# Reading an antibody interface with RadC

The starting design is an antibody Fv whose loops sit across a helix and a neighbouring loop of the DNA repair protein RadC from Alcaligenaceae. All structures and effects here come from computational prediction, and none has been confirmed by experiment.

Target sequence: MNRPAVVRDFCISLLSHEVVEKCLLLLVNTRHQLIHHEEASRGTLNQTAVYPREIAATALRHNAWGVILAHNHPSGLAQPSLADIQLTQQLRRGLALLDIRLVDHIIVAGATAISLAELGKL

Starting design: VH: EVQLVQSGAEVKKPGESLKISCKGSGYTFTDYSIGWVRQMPGKGLEWMGFIDPYNSETNYAPSFQGQVTISADKSISTAYLQWSSLKASDTAMYYCARGYTRLFPGLLGSWGQGTLVTVSS VL: DIQMTQSPSSLSASVGDRVTITCRASQSIDKFLAWYQQKPGKAPKLLIYAASTLQSGVPSRFSGSGSGTDFTLTISSLQPEDFATYYCQQVYTSPYTFGQGTKVEIK

The two are predicted to dock like this:
Amino acid sequence: MNRPAVVRDFCISLLSHEVVEKCLLLLVNTRHQLIHHEEASRGTLNQTAVYPREIAATALRHNAWGVILAHNHPSGLAQPSLADIQLTQQLRRGLALLDIRLVDHIIVAGATAISLAELGKL
Amino acid sequence: EVQLVQSGAEVKKPGESLKISCKGSGYTFTDYSIGWVRQMPGKGLEWMGFIDPYNSETNYAPSFQGQVTISADKSISTAYLQWSSLKASDTAMYYCARGYTRLFPGLLGSWGQGTLVTVSS
Amino acid sequence: DIQMTQSPSSLSASVGDRVTITCRASQSIDKFLAWYQQKPGKAPKLLIYAASTLQSGVPSRFSGSGSGTDFTLTISSLQPEDFATYYCQQVYTSPYTFGQGTKVEIK
Repeated sequence: MNRPAVVRDFCISLLSHEVVEKCLLLLVNTRHQLIHHEEASRGTLNQTAVYPREIAATALRHNAWGVILAHNHPSGLAQPSLADIQLTQQLRRGLALLDIRLVDHIIVAGATAISLAELGKL
Repeated sequence: EVQLVQSGAEVKKPGESLKISCKGSGYTFTDYSIGWVRQMPGKGLEWMGFIDPYNSETNYAPSFQGQVTISADKSISTAYLQWSSLKASDTAMYYCARGYTRLFPGLLGSWGQGTLVTVSS
Repeated sequence: DIQMTQSPSSLSASVGDRVTITCRASQSIDKFLAWYQQKPGKAPKLLIYAASTLQSGVPSRFSGSGSGTDFTLTISSLQPEDFATYYCQQVYTSPYTFGQGTKVEIK
């Protein structure tokens, strides 16, 4: 079992039963070990609810090397929206200015999850 | 396959030192943490701590901090648990286990067969 | 430290019975819970992680549920090979503590 599959399984466990959109922030060190996690937003996910500066502040407080972002689609459709992709690219560029890596963005829909990194949308 | 092979059973007297080993194979040793778990006779599992073999960083449960030393020699893919002065209360089975994933070092995947340590006068 | 309390400490059941083991954390651990099976004379083995995800090769009669502080391991139809001691473990924060175990004896 490879590491990406287990990360997706964990995200499914945390998000699959949420009836509203919920965004989780997972902070990792250079060894990709989880050092902190928290809810980044609850409710309808949009660019105004997830700011690179707030993510960066949290990452800096915990001395994180990297960030994994995860959120659910209550609709049951795992396919990333254009807004999801634009948010991801905006976050990646913003975090990169501070030498913080956006490692992945995981989208959970029901019992499935997709990785934007694996789709080349990161 | 991933294998963790531990050193053989030990019979020791109080006050003696001891270093037991856990050799990993079938994977890149420095990619995963190694945890140690104590099981006293007839008792449950107790998490003792882990080591990241890449940089030798350790994390100990408070009750084991200062009581044992966890170390690794990555050149031979081996982790160690050692005591400078054994007590009779150290009599137990000791397991090493590899982190299931890099992300969750407390989550234990593959386990060694255990090393029985008996400390008696 | 987060204490993990299992119930019952032991149980006796017949082949085919539905067996339920509970685990309670002293504070919320979200879904950061694992279950292990240990047969006599053997090392533990991972059954379930993330509270409800079965490890590869684990029979489907095993299931896990719960979130926060209360978790359950269920064996839907007990088999002779399920005679073992079962442990929960929180993997939320160090020290990654185990429950005290539940011994399942098959009558």

Heavy and light chain residues carry the prefixes H: and L:, and unprefixed residues are the target's. Numbering runs sequentially along each chain rather than following an antibody scheme.

CDR-H3 lies against the helix residues Val6, Val7 and Phe10 and pairs its backbone with Leu34 in the target loop. CDR-H1 and CDR-H2 meet Arg31 in that loop, while the light chain covers Asp9, Phe10, Ser13 and Leu14 on the helix and reaches His37 on a strand. This design is the first running best.

## Trial 1

Q: Where does the H:Leu103→Met + L:Ser52→Asn variant land in predicted binding, relative to the running best?

A: Far above it. In CDR-H3, methionine keeps leucine's packing against Val7 and Leu34 and its backbone hydrogen bond with Leu34. In CDR-L2, serine only grazes Ser13, whereas the longer asparagine hydrogen-bonds to it. L:Lys31 also gains a hydrogen bond to the Ser13 backbone, and H:Asp52 now packs against Arg31.

Better polar anchoring and a flexible hydrophobic side chain could both contribute, but their shares cannot be separated. Both swaps carry forward.

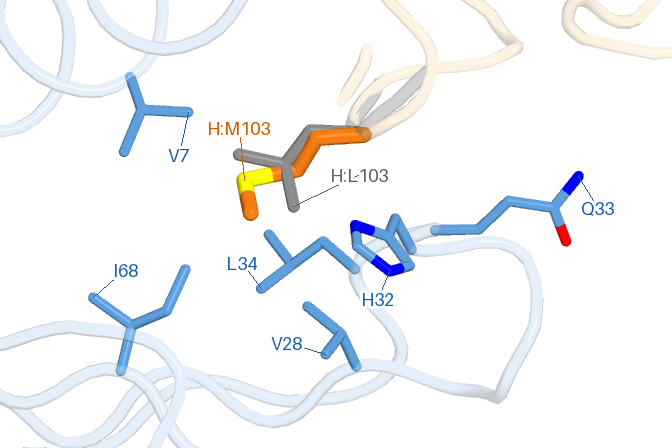
H:Leu103→Met near Val7, Val28, Leu34 and Ile68, with the old side chain gray, the new one orange and target residues blue. Only one of the repeated predictions is pictured each time, with dashes for its possible hydrogen bonds; the text counts only contacts that most of the models share.

## Trial 2

Q: What is the predicted verdict on L:Phe32→Tyr + L:Tyr49→Phe: a help, a hindrance, or neither for binding?

A: A major hindrance. L:Phe32 in CDR-L1 nestles among Phe10, Leu14, Leu34 and His37. The framework residue L:Tyr49 lies against Val6, Asp9 and Phe10 and hydrogen-bonds to Asp9.

The variant yields no reliable pose, so its contacts are unknown. One swap adds a hydroxyl in largely nonpolar surroundings and the other removes a hydroxyl suited to bonding with Asp9; either could be costly. Neither is kept.

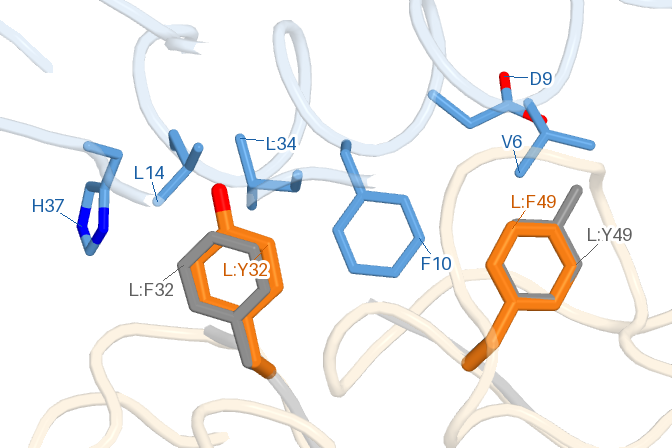
L:Phe32→Tyr + L:Tyr49→Phe laid onto the earlier pose, with Val6, Asp9, Phe10, Leu14, Leu34 and His37.

## Trial 3

Q: Is the predicted effect of H:Phe104→Ile + L:Ala50→His on affinity positive, negative, or null?

A: Strongly negative. H:Phe104 in CDR-H3 rests on Phe10 and Leu34, and L:Ala50 in CDR-L2 meets Phe10 while its backbone bonds to Ser13. The model cannot place the variant with confidence. Isoleucine gives up a broad aromatic face and histidine may crowd the helix, though neither is tested alone. The running best stands.

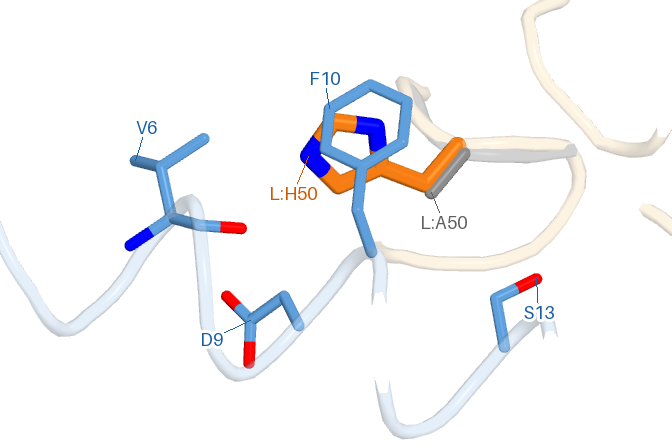
L:Ala50→His laid onto the earlier pose, beside Val6, Asp9, Phe10 and Ser13.

## Trial 4

Q: Is H:Met103→Val + H:Leu107→Phe predicted to reduce binding?

A: Yes, sharply. Within CDR-H3, H:Met103 packs against Val7 and Leu34, and H:Leu107 against Phe10. No dependable pose emerges after the swaps. Valine may lack the reach of leucine and methionine, or phenylalanine may be too bulky beside Phe10. Both swaps are dropped.

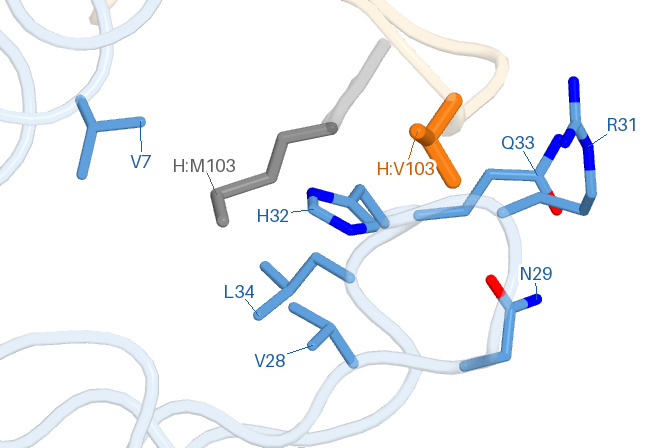
H:Met103→Val laid onto the earlier pose, near Val7, Val28, His32 and Leu34.

## Trial 5

Q: Does the H:Tyr100→Arg variant show enhanced predicted affinity over the running best?

A: No, greatly diminished. The CDR-H3 tyrosine leans on Val6, and with arginine there the binding pose becomes uncertain. This single swap suggests that a long, positively charged side chain is a poor partner for the nonpolar valine. Tyrosine stays.

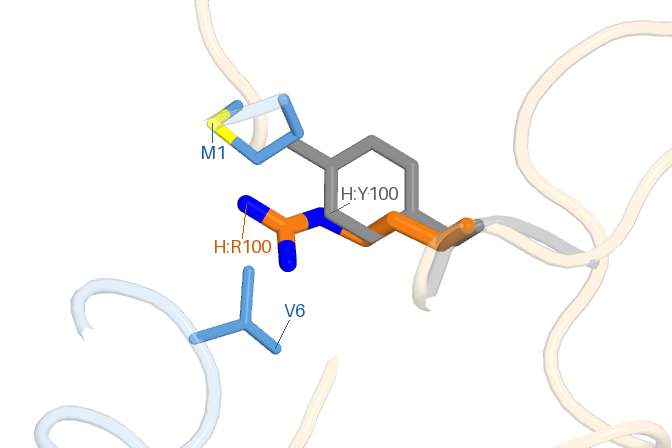
H:Tyr100→Arg laid onto the earlier pose, with Met1 and Val6.

## Trial 6

Q: Where is H:Tyr100→Trp + H:Leu107→Gln predicted to land relative to the running best?

A: Far below it. The original residues cover Val6 and Phe10 respectively, and the variant has no trustworthy pose. Tryptophan may be too large for its site, while glutamine brings a polar amide to a hydrophobic contact. Either could explain the loss, and neither carries forward.

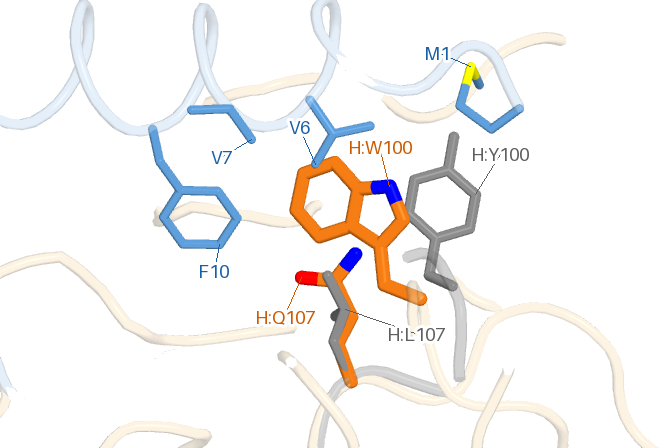
H:Tyr100→Trp + H:Leu107→Gln laid onto the earlier pose, with Met1, Val6, Val7 and Phe10.

## Trial 7

Q: In the prediction, is H:Tyr54→Glu a help, a hindrance, or neither for binding?

A: A large hindrance. H:Tyr54 in CDR-H2 packs against Arg31, and the glutamate variant finds no convincing placement. An opposite charge looks attractive, but H:Asp52 already supplies a salt bridge to Arg31 in the starting design. The arginine probably benefits more from an aromatic face than from another acid. The swap is discarded.

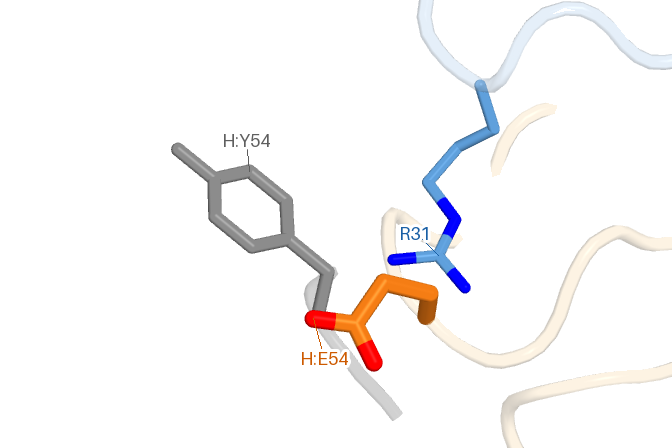
H:Tyr54→Glu beside the target's Arg31.

## Trial 8

Q: Is the computed effect of H:Tyr100→Leu + L:Asp30→Thr on affinity positive, negative, or null?

A: Positive. Tyrosine's packing on Val6 gives way to leucine's light touch on Arg3 and Val6. In CDR-L1, aspartate packs against Leu14 and hydrogen-bonds to His37, whereas threonine only brushes them. Elsewhere, H:Arg102 gains packing against Arg31.

These mostly lighter contacts do not explain the gain, and neither swap can claim it alone. The pair enters the running best.

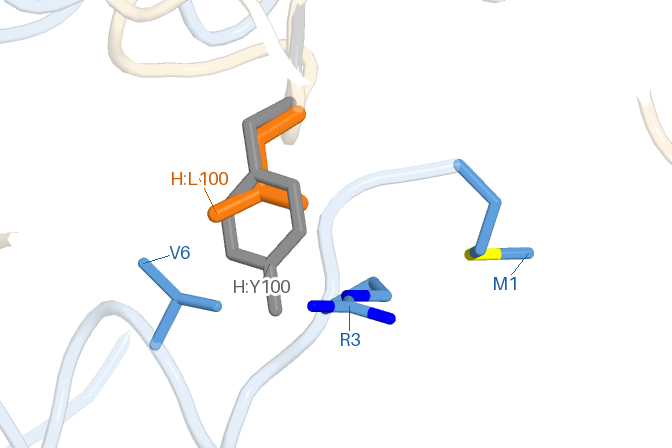
H:Tyr100→Leu near Met1, Arg3 and Val6.

## Trial 9

Q: Is H:Asp31→Trp expected to reduce binding?

A: Yes, by a wide margin. The CDR-H1 aspartate hydrogen-bonds to the backbone of Met1, while tryptophan makes no lasting contact with the target. The swap seems to trade a useful polar bond for bulk with nothing to rest on. Aspartate remains.

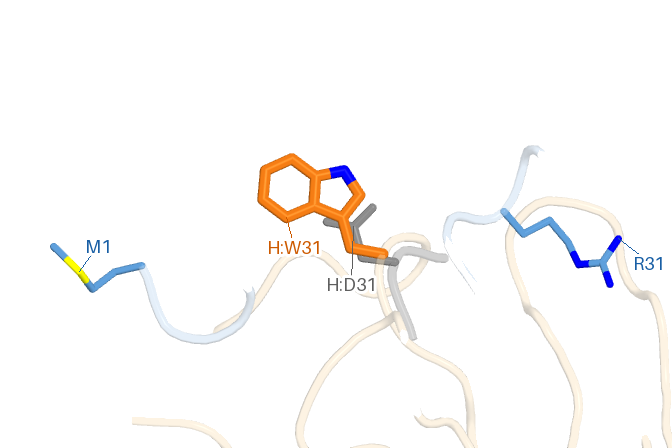
H:Asp31→Trp with the target's Met1 and Arg31.

## Trial 10

Q: Does L:Ala50→Phe + L:Tyr92→Thr enhance predicted affinity over the running best?

A: No, it is much diminished. Phenylalanine keeps alanine's Phe10 contact and backbone bond to Ser13, and adds packing against Val6 and Asp9. In CDR-L3, however, tyrosine's contact with His37 disappears with threonine. H:Leu107 also loses Phe10, L:Phe32 loses Leu14, and H:Tyr32 loses a hydrogen bond to the Met1 backbone.

The new ring may displace its neighbours, or the missing tyrosine may loosen the interface. More contacts at one position need not improve the whole, and both swaps are set aside.

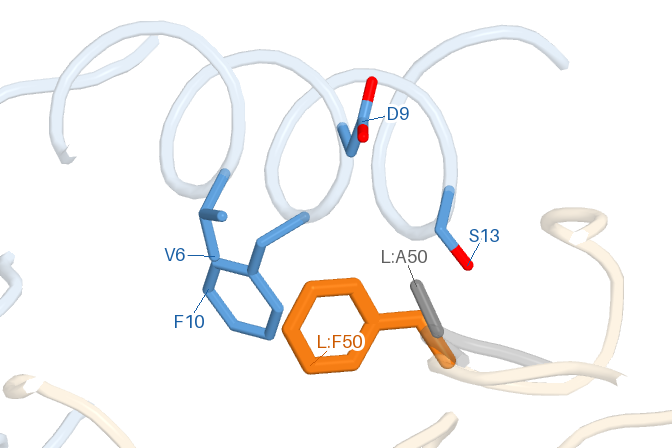
L:Ala50→Phe beside Val6, Asp9, Phe10 and Ser13.

## Trial 11

Q: Where does H:Thr101→Asp land in predicted binding, relative to the running best?

A: Above it. This CDR-H3 threonine packs against Arg3 and Val6, and aspartate retains only Val6. H:Asp52 and H:Arg102 lose their packing on Arg31, and H:Tyr32 loses its bond to Met1.

The gain belongs to this swap, but the contacts do not account for it. A negative charge may suit the neighbourhood of Arg3, although no salt bridge appears. Aspartate carries forward.

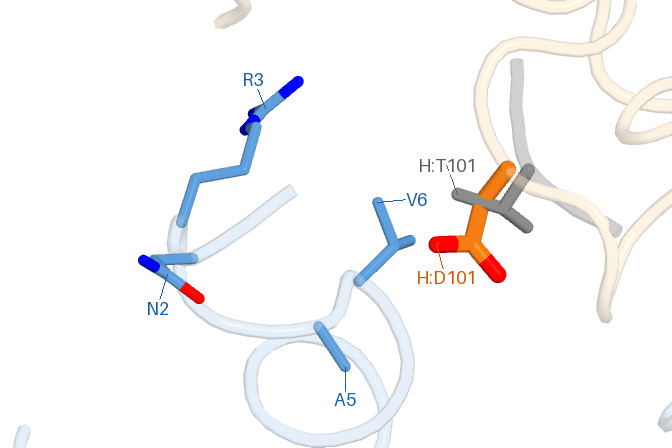
H:Thr101→Asp near Asn2, Arg3, Ala5 and Val6.

## Trial 12

Q: What is the computed verdict on L:Tyr49→Arg: a help, a hindrance, or neither for binding?

A: A severe hindrance. Tyrosine lies across Val6, Asp9 and Phe10 and hydrogen-bonds to Asp9; with arginine, the model settles on no clear pose. Arginine could in principle pair with Asp9, but is probably a poor substitute for the ring. Together with trial 2, this suggests that both ring and hydroxyl may matter. Tyrosine is retained.

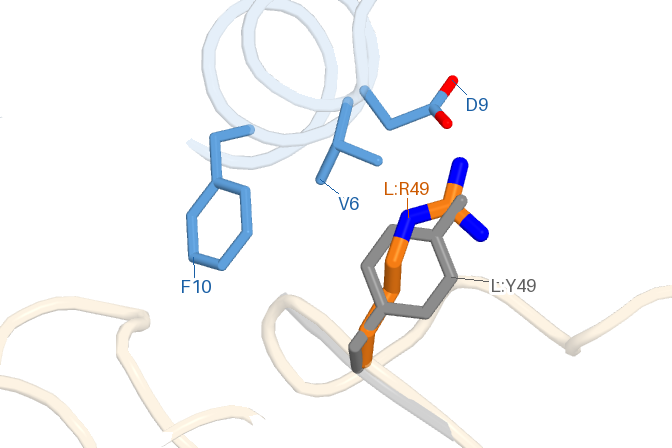
L:Tyr49→Arg laid onto the earlier pose, with Val6, Asp9 and Phe10.

## Trial 13

Q: Is the modelled effect of H:Phe50→Leu + H:Leu107→Lys on affinity positive, negative, or null?

A: Markedly negative. H:Phe50 in CDR-H2 only skims Gln33, while H:Leu107 packs against Phe10. The variant cannot be placed reliably. Lysine may put a charge on a hydrophobic patch, or losing the phenylalanine may unsettle the antibody's loops. Phenylalanine, glutamine and lysine at H:107 all accompany large losses, though always with a second swap. The running best is unchanged.

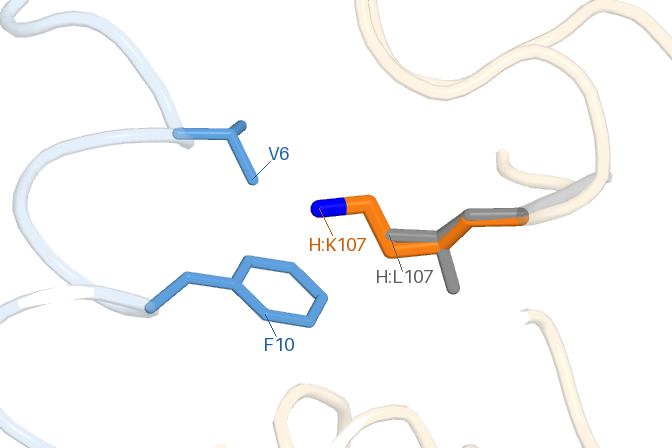
H:Leu107→Lys laid onto the earlier pose, near Val6 and Phe10.

## Trial 14

Q: Is H:Leu100→Met + L:Lys31→Ile predicted to reduce binding?

A: Yes, substantially. In the running best, H:Leu100 packs against Val6, and L:Lys31 in CDR-L1 lies along Ser13 and Leu14. The variant's pose is unresolved. Branched isoleucine may fit poorly where lysine's slender chain runs, or methionine may sit less well on Val6. Neither swap is adopted.

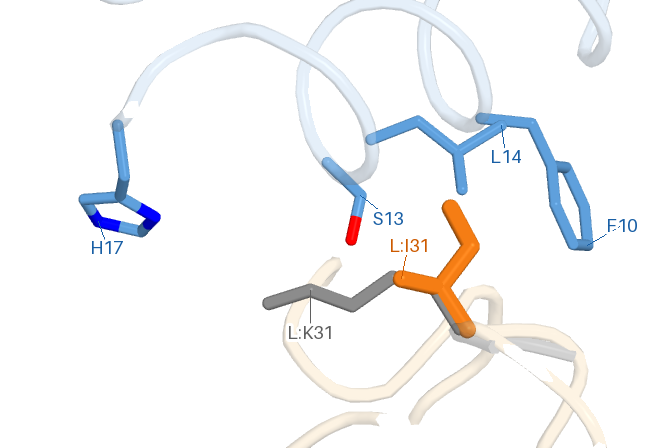
L:Lys31→Ile laid onto the earlier pose, with Phe10, Ser13, Leu14 and His17.

## The overall best design

The design from trial 11 is the overall best, with a confidently modelled interface and predicted binding far better than at the start. It carries H:Tyr100→Leu + H:Thr101→Asp + H:Leu103→Met + L:Asp30→Thr + L:Ser52→Asn.

Final design: VH: EVQLVQSGAEVKKPGESLKISCKGSGYTFTDYSIGWVRQMPGKGLEWMGFIDPYNSETNYAPSFQGQVTISADKSISTAYLQWSSLKASDTAMYYCARGLDRMFPGLLGSWGQGTLVTVSS VL: DIQMTQSPSSLSASVGDRVTITCRASQSITKFLAWYQQKPGKAPKLLIYAANTLQSGVPSRFSGSGSGTDFTLTISSLQPEDFATYYCQQVYTSPYTFGQGTKVEIK

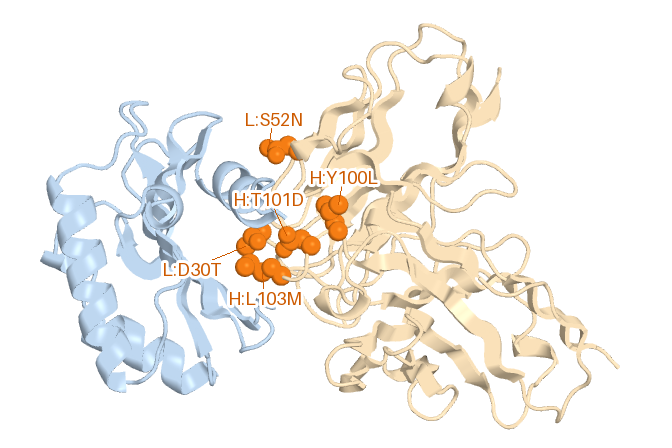
The whole final complex, with the target pale blue, the binder pale orange and side chains that differ from the start as orange spheres.

## What this target wants from a binder

The predictions favor hydrophobic cover for Val6, Val7, Phe10 and Leu34. In the final model, H:Met103 reaches Val7, Val28, Leu34 and Ile68 while pairing its backbone with Leu34. The rings of H:Phe104 and L:Phe32, the medium-sized H:Leu100 and H:Leu107, and the small L:Ala50 complete that cover.

Around this core, they favor well-placed polar groups: L:Tyr49 bonding to Asp9, L:Asn52 to Ser13 and L:Thr30 to His37. Arg31 takes a salt bridge from H:Asp52 and an aromatic face from H:Tyr54, while L:Tyr92 rests on His37 and L:Lys31 on Ser13 and Leu14. Aspartate is preferred over threonine at H:101 and over tryptophan at H:31.

The clearest things to avoid, each shown by a single swap, are arginine at H:100 or L:49, glutamate at H:54 and tryptophan at H:31. Paired swaps also argue, less firmly, against enlarging L:50, shortening H:103 or replacing the leucine at H:107.